# Reading a minibinder's interface, edit by edit

The starting design is an 81-residue minibinder that lays its second helix against a largely helical patch of its target, a bacterial nucleotidyltransferase substrate binding protein like protein. All structures and outcomes here are computed, and none is measured.

Target: MPDSDLVRDILEQMLKATYTIQRRFASIQAPADFLASDEGIDRLDAICMQLIAVGESVKNLDKITGGALLSRYPDIEWRRLMGMRDFLSHHYFDLNEQIVYSVCAKHIPQLQQEIARMLKDLAADSGA

Starting binder: GEPRPLVLIVILEDGEIREIIINVPESEFRRVVEEWQQRYAGGEAVIIFGVAPADYPEDDVENFFDFMEQMAEDIAEAARQ

This is the structural model for those sequences.
Amino acid sequence: MPDSDLVRDILEQMLKATYTIQRRFASIQAPADFLASDEGIDRLDAICMQLIAVGESVKNLDKITGGALLSRYPDIEWRRLMGMRDFLSHHYFDLNEQIVYSVCAKHIPQLQQEIARMLKDLAADSGA
Amino acid sequence: GEPRPLVLIVILEDGEIREIIINVPESEFRRVVEEWQQRYAGGEAVIIFGVAPADYPEDDVENFFDFMEQMAEDIAEAARQ
């Protein structure tokens, strides 16, 4: 097993990012809300940056654990999160708000729950 | 510039998903996307688009398309009652 402190630090950064995303998404009820005001656009941009960082963290976790960690949590489609980072880094002018809305609404809550469970499992393993 | 693949995912009202790859220079991407969006402006489809870099390793390209498939499914579900 690679350095468990490093793995834990990355997971904690990811968890914090999901809470930040949820906080910035909380007032958004439809994709168009992102574009309806300067505040909405600011939220869209900020959320995109956090999503890219999460996808980078997934790539890093998979690399440093040799695939051994993420394969234990198959309820999350980890490769799709890696693909999300690649997609968002290449900004697509007319559809980013729909994509960001879908990720925030449909996938971030489950990701948050799984990261929290991973952190709990790691704490239990090191305590034993 | 050199033509590069522009990937369009067209999600029809009935949930059908079509993947269309158009090779155009990057300078044409905005125009091509706008043409396709205008073709469906009556609400018959939702169009998601992205760029698959020509020199990506095979599995990076697969991750990109896997993500696009998930987004297309999510958007099609949301468009249907």

On helix 2, binder F67 sits among target R80, G83, M84, F87, I99 and V103, with binder F64, M68 and M71 extending the nonpolar contact. Binder N63, Q70, D74 and E77 form a polar edge along target R79, R80, S102, K106 and H107. The binder's strand 3 and loop residue Y56 also touch the target.

Each round is compared with the reference, the best design so far, and its edits carry forward only if it ranks higher. Edited residues always belong to the binder.

## Round 1: I47V/G50P/D66E

What happens when two strand 3 edits accompany a longer acid on helix 2?

Prediction: I47V/G50P/D66E ranks lower than the starting design. Binder I47 and G50 have no stable target contact, while D66 makes a backbone hydrogen bond with target R80. The variant cannot be placed reliably. Proline may disturb the strand, since it lacks a backbone NH, but its effect is not isolated.

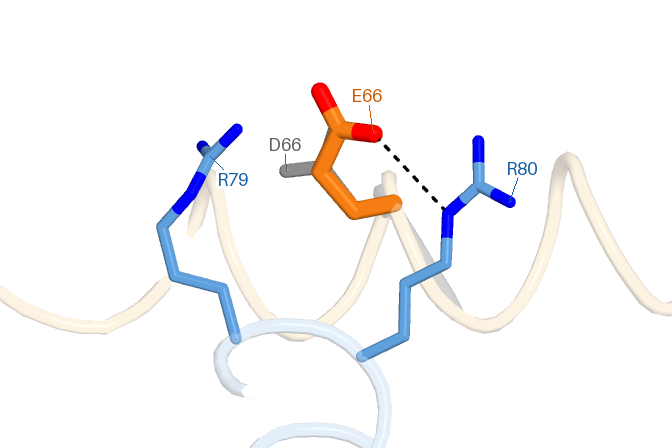
D66E beside target R79 and R80, with the old side chain gray, the new one orange and target residues blue. Dashes in these pictures mark polar contacts in a single prediction; the text counts only contacts that most of the models share.

## Round 2: Q37I/F67D/M68V

How does the design fare with an acid replacing a ring, plus two branched side chains?

Prediction: Q37I/F67D/M68V underperforms badly in silico. In the reference, binder F67 and M68 both rest against target F87, and binder Q37 only grazes target L95. No dependable pose emerges. A likely cause is the cost of putting charged aspartate on a largely nonpolar surface, though the other edits may contribute.

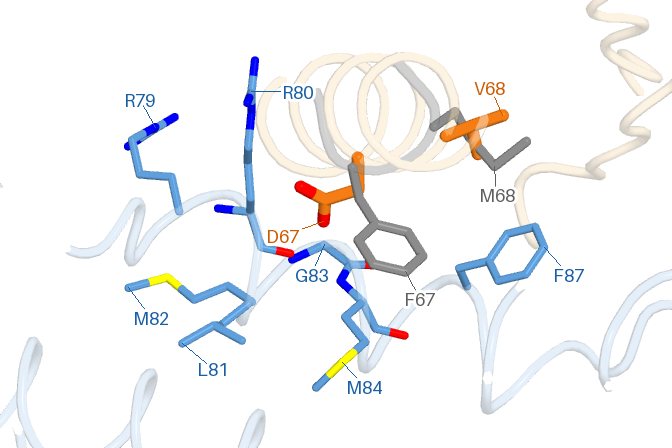
F67D and M68V, overlaid on the earlier pose, with target R79, R80, L81, M82, G83, M84 and F87.

## Round 3: D60R/F64L/D74N

What follows from replacing two acids and a phenylalanine along helix 2?

Prediction: With D60R/F64L/D74N, predicted binding is much weaker. Binder D74 originally hydrogen-bonds to target S102 and H107 and lies against K106. Binder F64 touches target F87, and binder D60 brushes target D86. The new arrangement is uncertain, but losing negative charge near the target's lysine could be part of the cost.

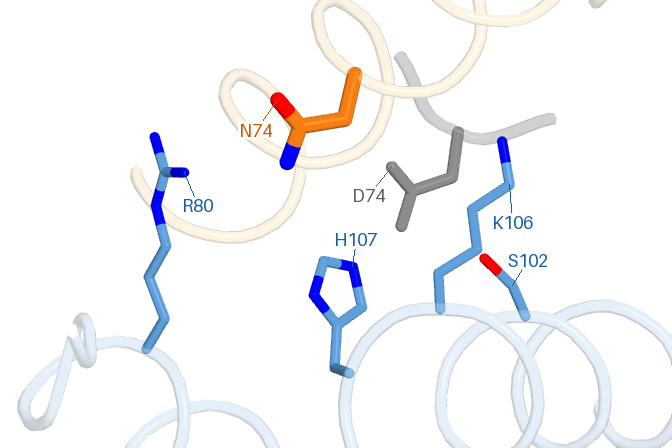
D74N, overlaid on the earlier pose, with target R80, S102, K106 and H107.

## Round 4: N63D

What does a negative charge do at position 63?

Prediction: N63D ranks about level with the reference and is not kept. The hydrogen bond to target R79 becomes a salt bridge, and packing against that arginine persists. Exchanging one polar interaction for another may gain little where water competes for both.

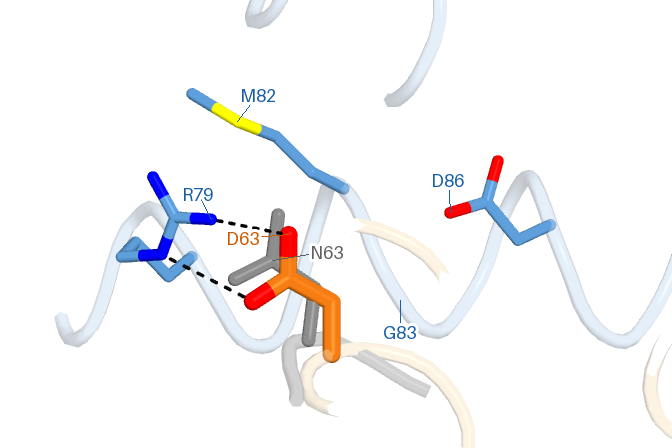
N63D with target R79, M82, G83 and D86.

## Round 5: G50N

How does asparagine compare with glycine in strand 3?

Prediction: G50N is far less likely to bind, by the model. Binder G50 has no lasting target contact and the variant has no trustworthy pose, so contacts do not explain the drop. Glycine may allow a tight fit or a backbone shape that larger residues cannot.

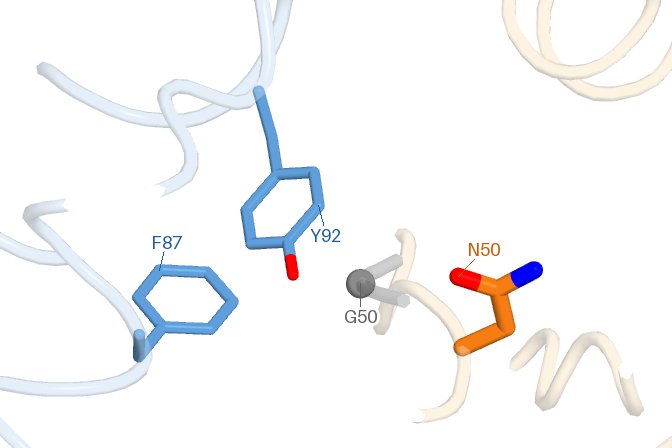
G50N, overlaid on the earlier pose, with target F87 and Y92.

## Round 6: Q37H

What is the effect of a histidine on helix 1?

Prediction: Q37H leaves predicted binding essentially unchanged and is not carried forward. A faint touch on target L95 disappears. Elsewhere, binder E26 and R30 gain hydrogen bonds to target Y92 and the H91 backbone, respectively, and binder F49 meets target F93. Added contacts evidently need not raise a design's rank.

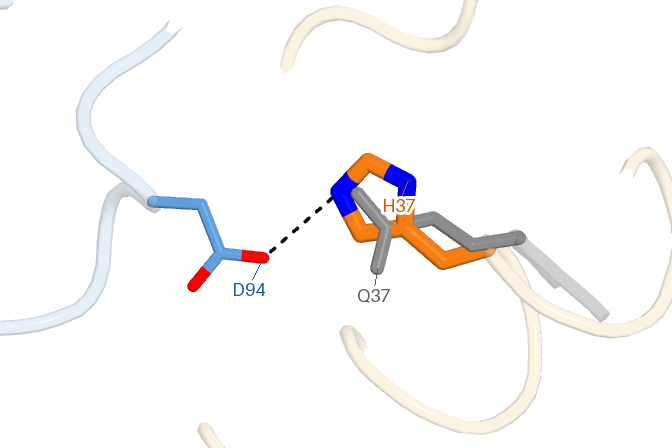
Q37H near target D94, with the old binder overlaid on the new pose.

## Round 7: D74H

How does histidine compare with aspartate on the polar edge?

Prediction: D74H is predicted to diminish binding. Aspartate hydrogen-bonds to target S102 and H107 beside K106, whereas the histidine variant finds no convincing placement. This single edit shows that position 74 matters in the model, plausibly because a short acid suits those hydrogen-bond donors and the nearby positive charge.

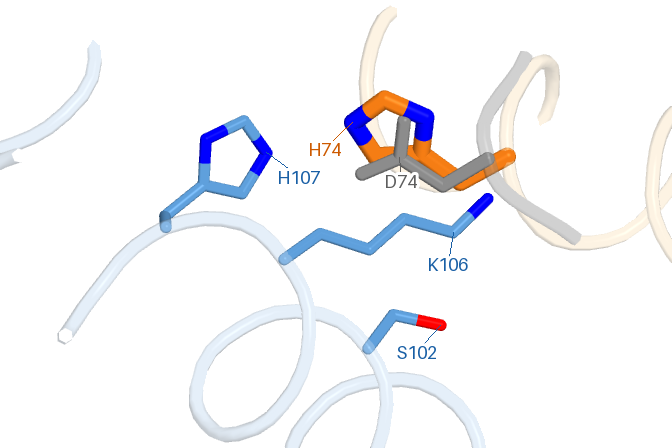
D74H with target S102, K106 and H107.

## Round 8: V51N/D66E/F67Y

What comes of a hydroxyl on the central ring, together with a strand amide and a longer acid?

Prediction: V51N/D66E/F67Y ranks far lower. Binder V51 only skims target Y92, while binder F67 is surrounded by target residues including M84, F87 and V103. The variant's pose is unresolved. Tyrosine's hydroxyl may lack room or a polar partner there, although the edits cannot be judged separately.

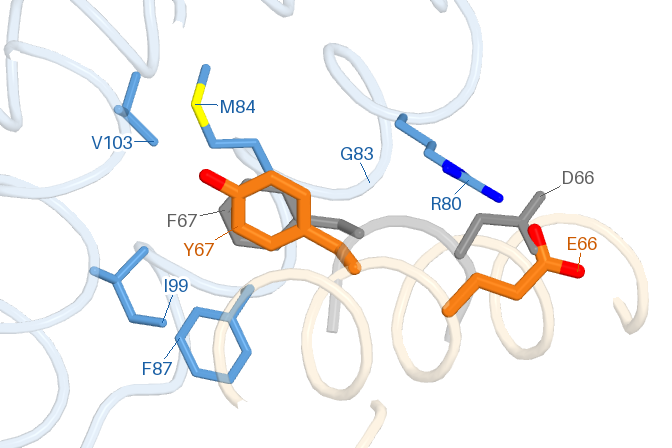
F67Y and D66E with target R80, G83, M84, F87, I99 and V103.

## Round 9: F67I/M68G/A78R

What if helix 2 carries smaller side chains in the middle and arginine near its end?

Prediction: F67I/M68G/A78R is predicted to diminish binding sharply. Binder F67 and M68 normally cover target F87, and binder A78 hardly reaches target K106. With no reliable new pose, the reasons are inferred: less nonpolar surface, a helix loosened by glycine, or repulsion between arginine and lysine.

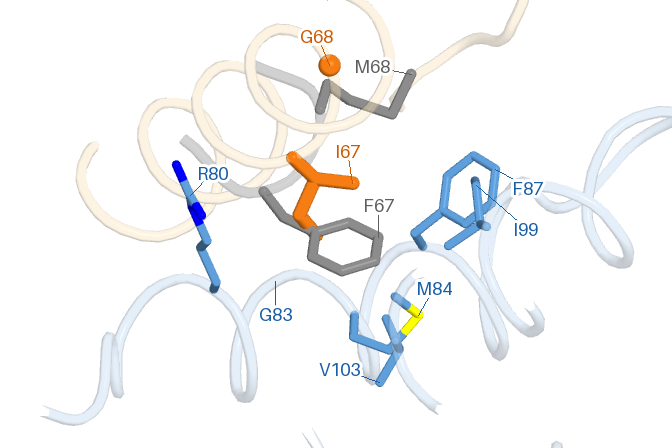
F67I and M68G with target R80, G83, M84, F87, I99 and V103.

## Round 10: G50D

How does an acid fare at position 50?

Prediction: G50D underperforms the reference in silico. There is no steady glycine contact to lose and no credible new pose to inspect. Aspartate and asparagine each rank lower on their own, suggesting that this position favors having no side chain.

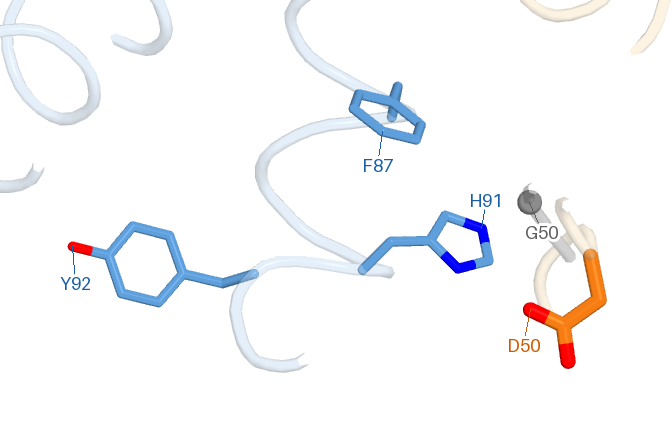
G50D with target F87, H91 and Y92.

## Round 11: P5M

What happens when methionine replaces proline in strand 1?

Prediction: P5M ranks far higher and becomes the reference. Proline has no consistent target contact, but methionine reaches target Y92. Binder R30 also gains a hydrogen bond to that tyrosine's backbone, binder V51 meets target F93, and binder Y56 hydrogen-bonds to target D86. The flexible, nonpolar side chain may help seat the binder against the target's aromatic loop, and removing proline may also help the strand.

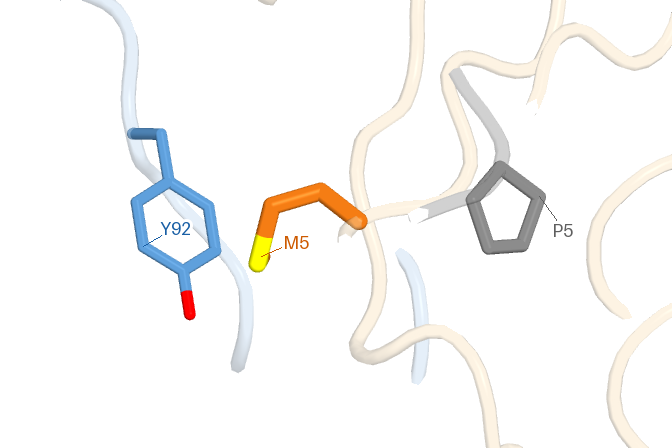
P5M beside target Y92, with the old binder overlaid on the new pose.

## Round 12: M68I/D74S/I75V

With M5 in place, what do three shorter side chains on helix 2 do?

Prediction: Predicted binding is far weaker for M68I/D74S/I75V. In the new reference, binder M68 contacts target F87, binder I75 contacts target Q98, and binder D74 still bonds to target S102 and H107. The variant has no well-defined position. Shortening all three may loosen both nonpolar and polar contacts.

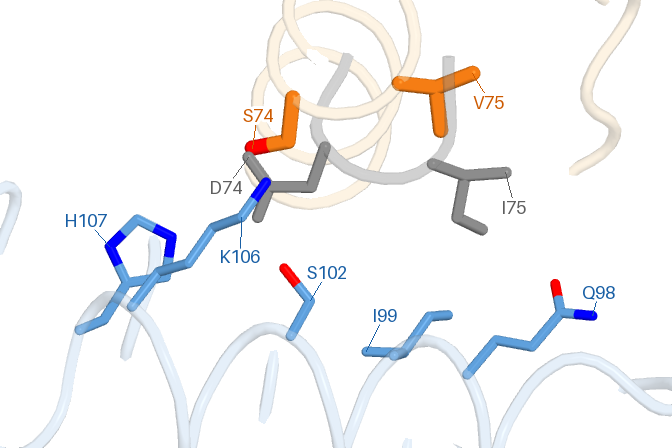
D74S and I75V with target Q98, I99, S102, K106 and H107.

## Round 13: R30E/V33A/D74S

How does serine at 74 fare alongside two helix 1 edits?

Prediction: By the model, R30E/V33A/D74S is much less likely to bind. Before the edits, binder R30 bonds to the backbone of target Y92, and binder V33 leans on target F93. No reliable pose follows. Glutamate cannot donate arginine's hydrogen bond, alanine offers less surface and serine lacks aspartate's charge, so both helices may lose grip.

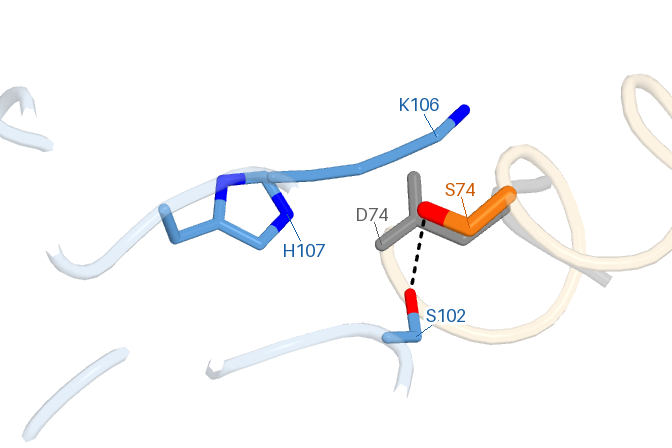
D74S with target S102, K106 and H107.

## Round 14: Q70S/M71L/D74L

What results from a serine and two leucines on the contact face of helix 2?

Prediction: Q70S/M71L/D74L ranks far below the reference. Binder Q70 ordinarily hydrogen-bonds to target R80, and binder M71 nestles against target I99 and V103. The new contacts are uncertain, but serine may be too short to reach, and leucine's side chain cannot form the hydrogen bonds of binder D74.

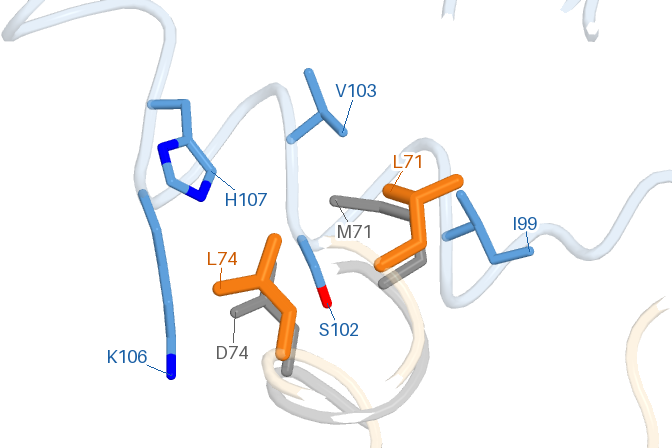
D74L and M71L with target I99, S102, V103, K106 and H107.

## Round 15: A52V

What does extra bulk do at position 52 in strand 3?

Prediction: A52V gives weaker predicted binding. Neither residue holds a contact with the target, yet binder M5 and R30 lose their interactions with target Y92, and binder I48 leaves target F87. Valine may act indirectly by shifting how this side of the binder sits.

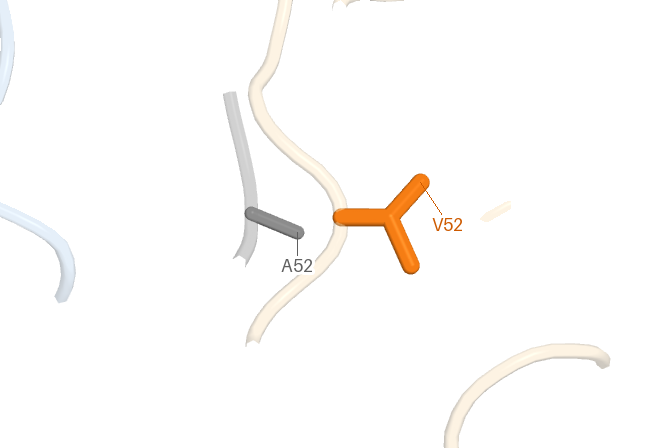
A52V, with the old binder overlaid on the new pose and no target residue near enough to draw.

## Round 16: F29V/Q70E/D74S

What if the acid moves from 74 to 70 while valine replaces a helix 1 ring?

Prediction: F29V/Q70E/D74S underperforms by a wide margin in silico. Binder V29 keeps target Y92 but loses F93. Binder E70 hydrogen-bonds to target H107 instead of R80, and binder S74 retains only the bond to target S102. Elsewhere, binder E26 gains a hydrogen bond to target Y92, while binder I48 and Y56 lose packing against target I99 and H90, respectively. The acid at 70 apparently cannot offset the combined losses.

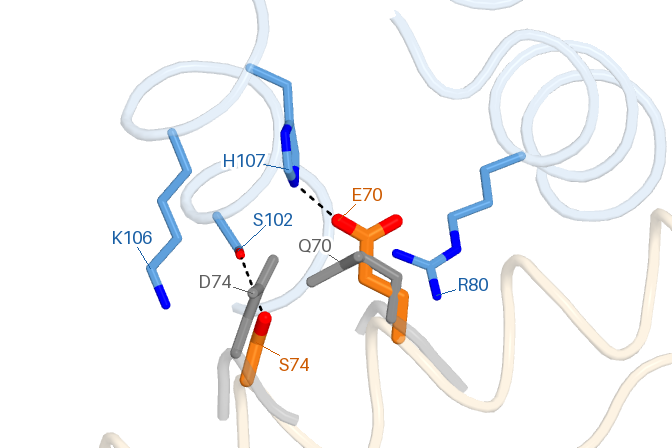
Q70E and D74S with target R80, S102, K106 and H107.

## Round 17: R30A/D59E/D66E

What is the net effect of trimming an arginine and lengthening two acids?

Prediction: R30A/D59E/D66E roughly ties with the reference, which stays in place. Binder A30 gives up the hydrogen bond to the target Y92 backbone, while binder E66 turns a glancing touch into salt bridges with target R79 and R80. Position 59 has no steady contact either way. The loss and gain may cancel, or both may be small.

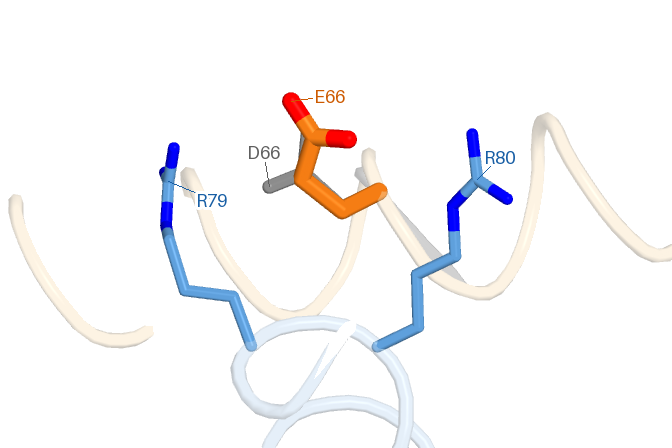
D66E with target R79 and R80.

## Round 18: F29A/D59E/F64I

What happens when two phenylalanines become aliphatic and the acid at 59 lengthens?

Prediction: F29A/D59E/F64I strongly outperforms the reference in silico and replaces it. Binder A29 still touches target Y92 but no longer F93. Binder I64 lies against target D86 and F87, as phenylalanine does, and binder E59 has no regular target partner. These contacts do not explain the gain. Smaller side chains might let the surfaces settle together, but no single edit can take the credit.

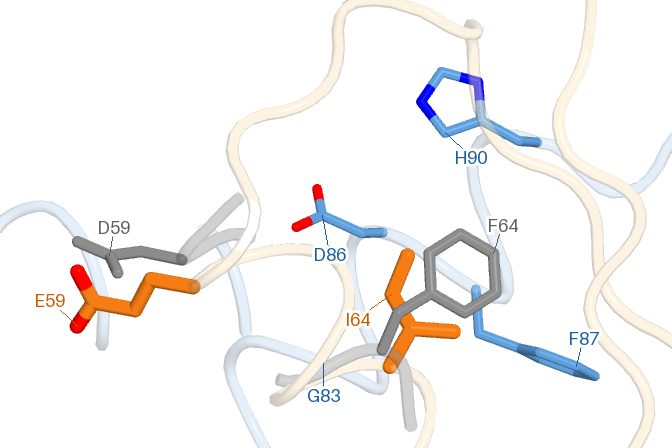
F64I and D59E with target G83, D86, F87 and H90.

## The final design: P5M/F29A/D59E/F64I

The best design overall combines the edits of rounds 11 and 18. It ranks far higher than the start, and its interface is predicted with confidence.

Final binder: GEPRMLVLIVILEDGEIREIIINVPESEARRVVEEWQQRYAGGEAVIIFGVAPADYPEEDVENIFDFMEQMAEDIAEAARQ

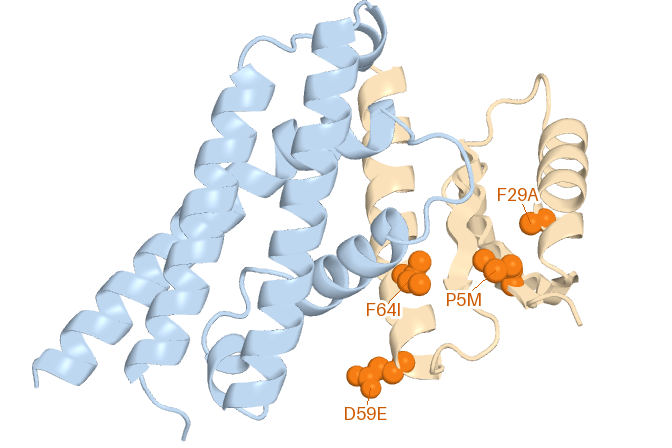
The whole final complex, with the target pale blue, the binder pale orange and side chains that differ from the start as orange spheres.

## What this target wants from a binder

The predictions favor a nonpolar center on binder helix 2. Binder F67, flanked by I64, M68 and M71, covers the target surface around M84, F87, I99 and V103. Every variant that replaces F67 or M68 ranks far lower, though always with other edits present.

Beside that center, they favor aspartate at binder 74, facing target S102, K106 and H107. Binder Q70 and E77 pair with target R80 and K106, respectively, while binder E62, N63 and D66 engage target R79. Variants that add salt bridges to these arginines through position 63 or 66 show no net gain.

At the target's H90, Y92 and F93 loop, the favored design offers nonpolar contact from binder A29, V33, V51 and P53, with binder Y56 hydrogen-bonding to target D86 and H90. Methionine is preferred to proline at binder 5, although its contact with target Y92 is not evident in the final interface.

The predictions argue against replacing binder F67 or D74, and against enlarging G50 or A52, where small residues appear to matter even without steady contact with the target.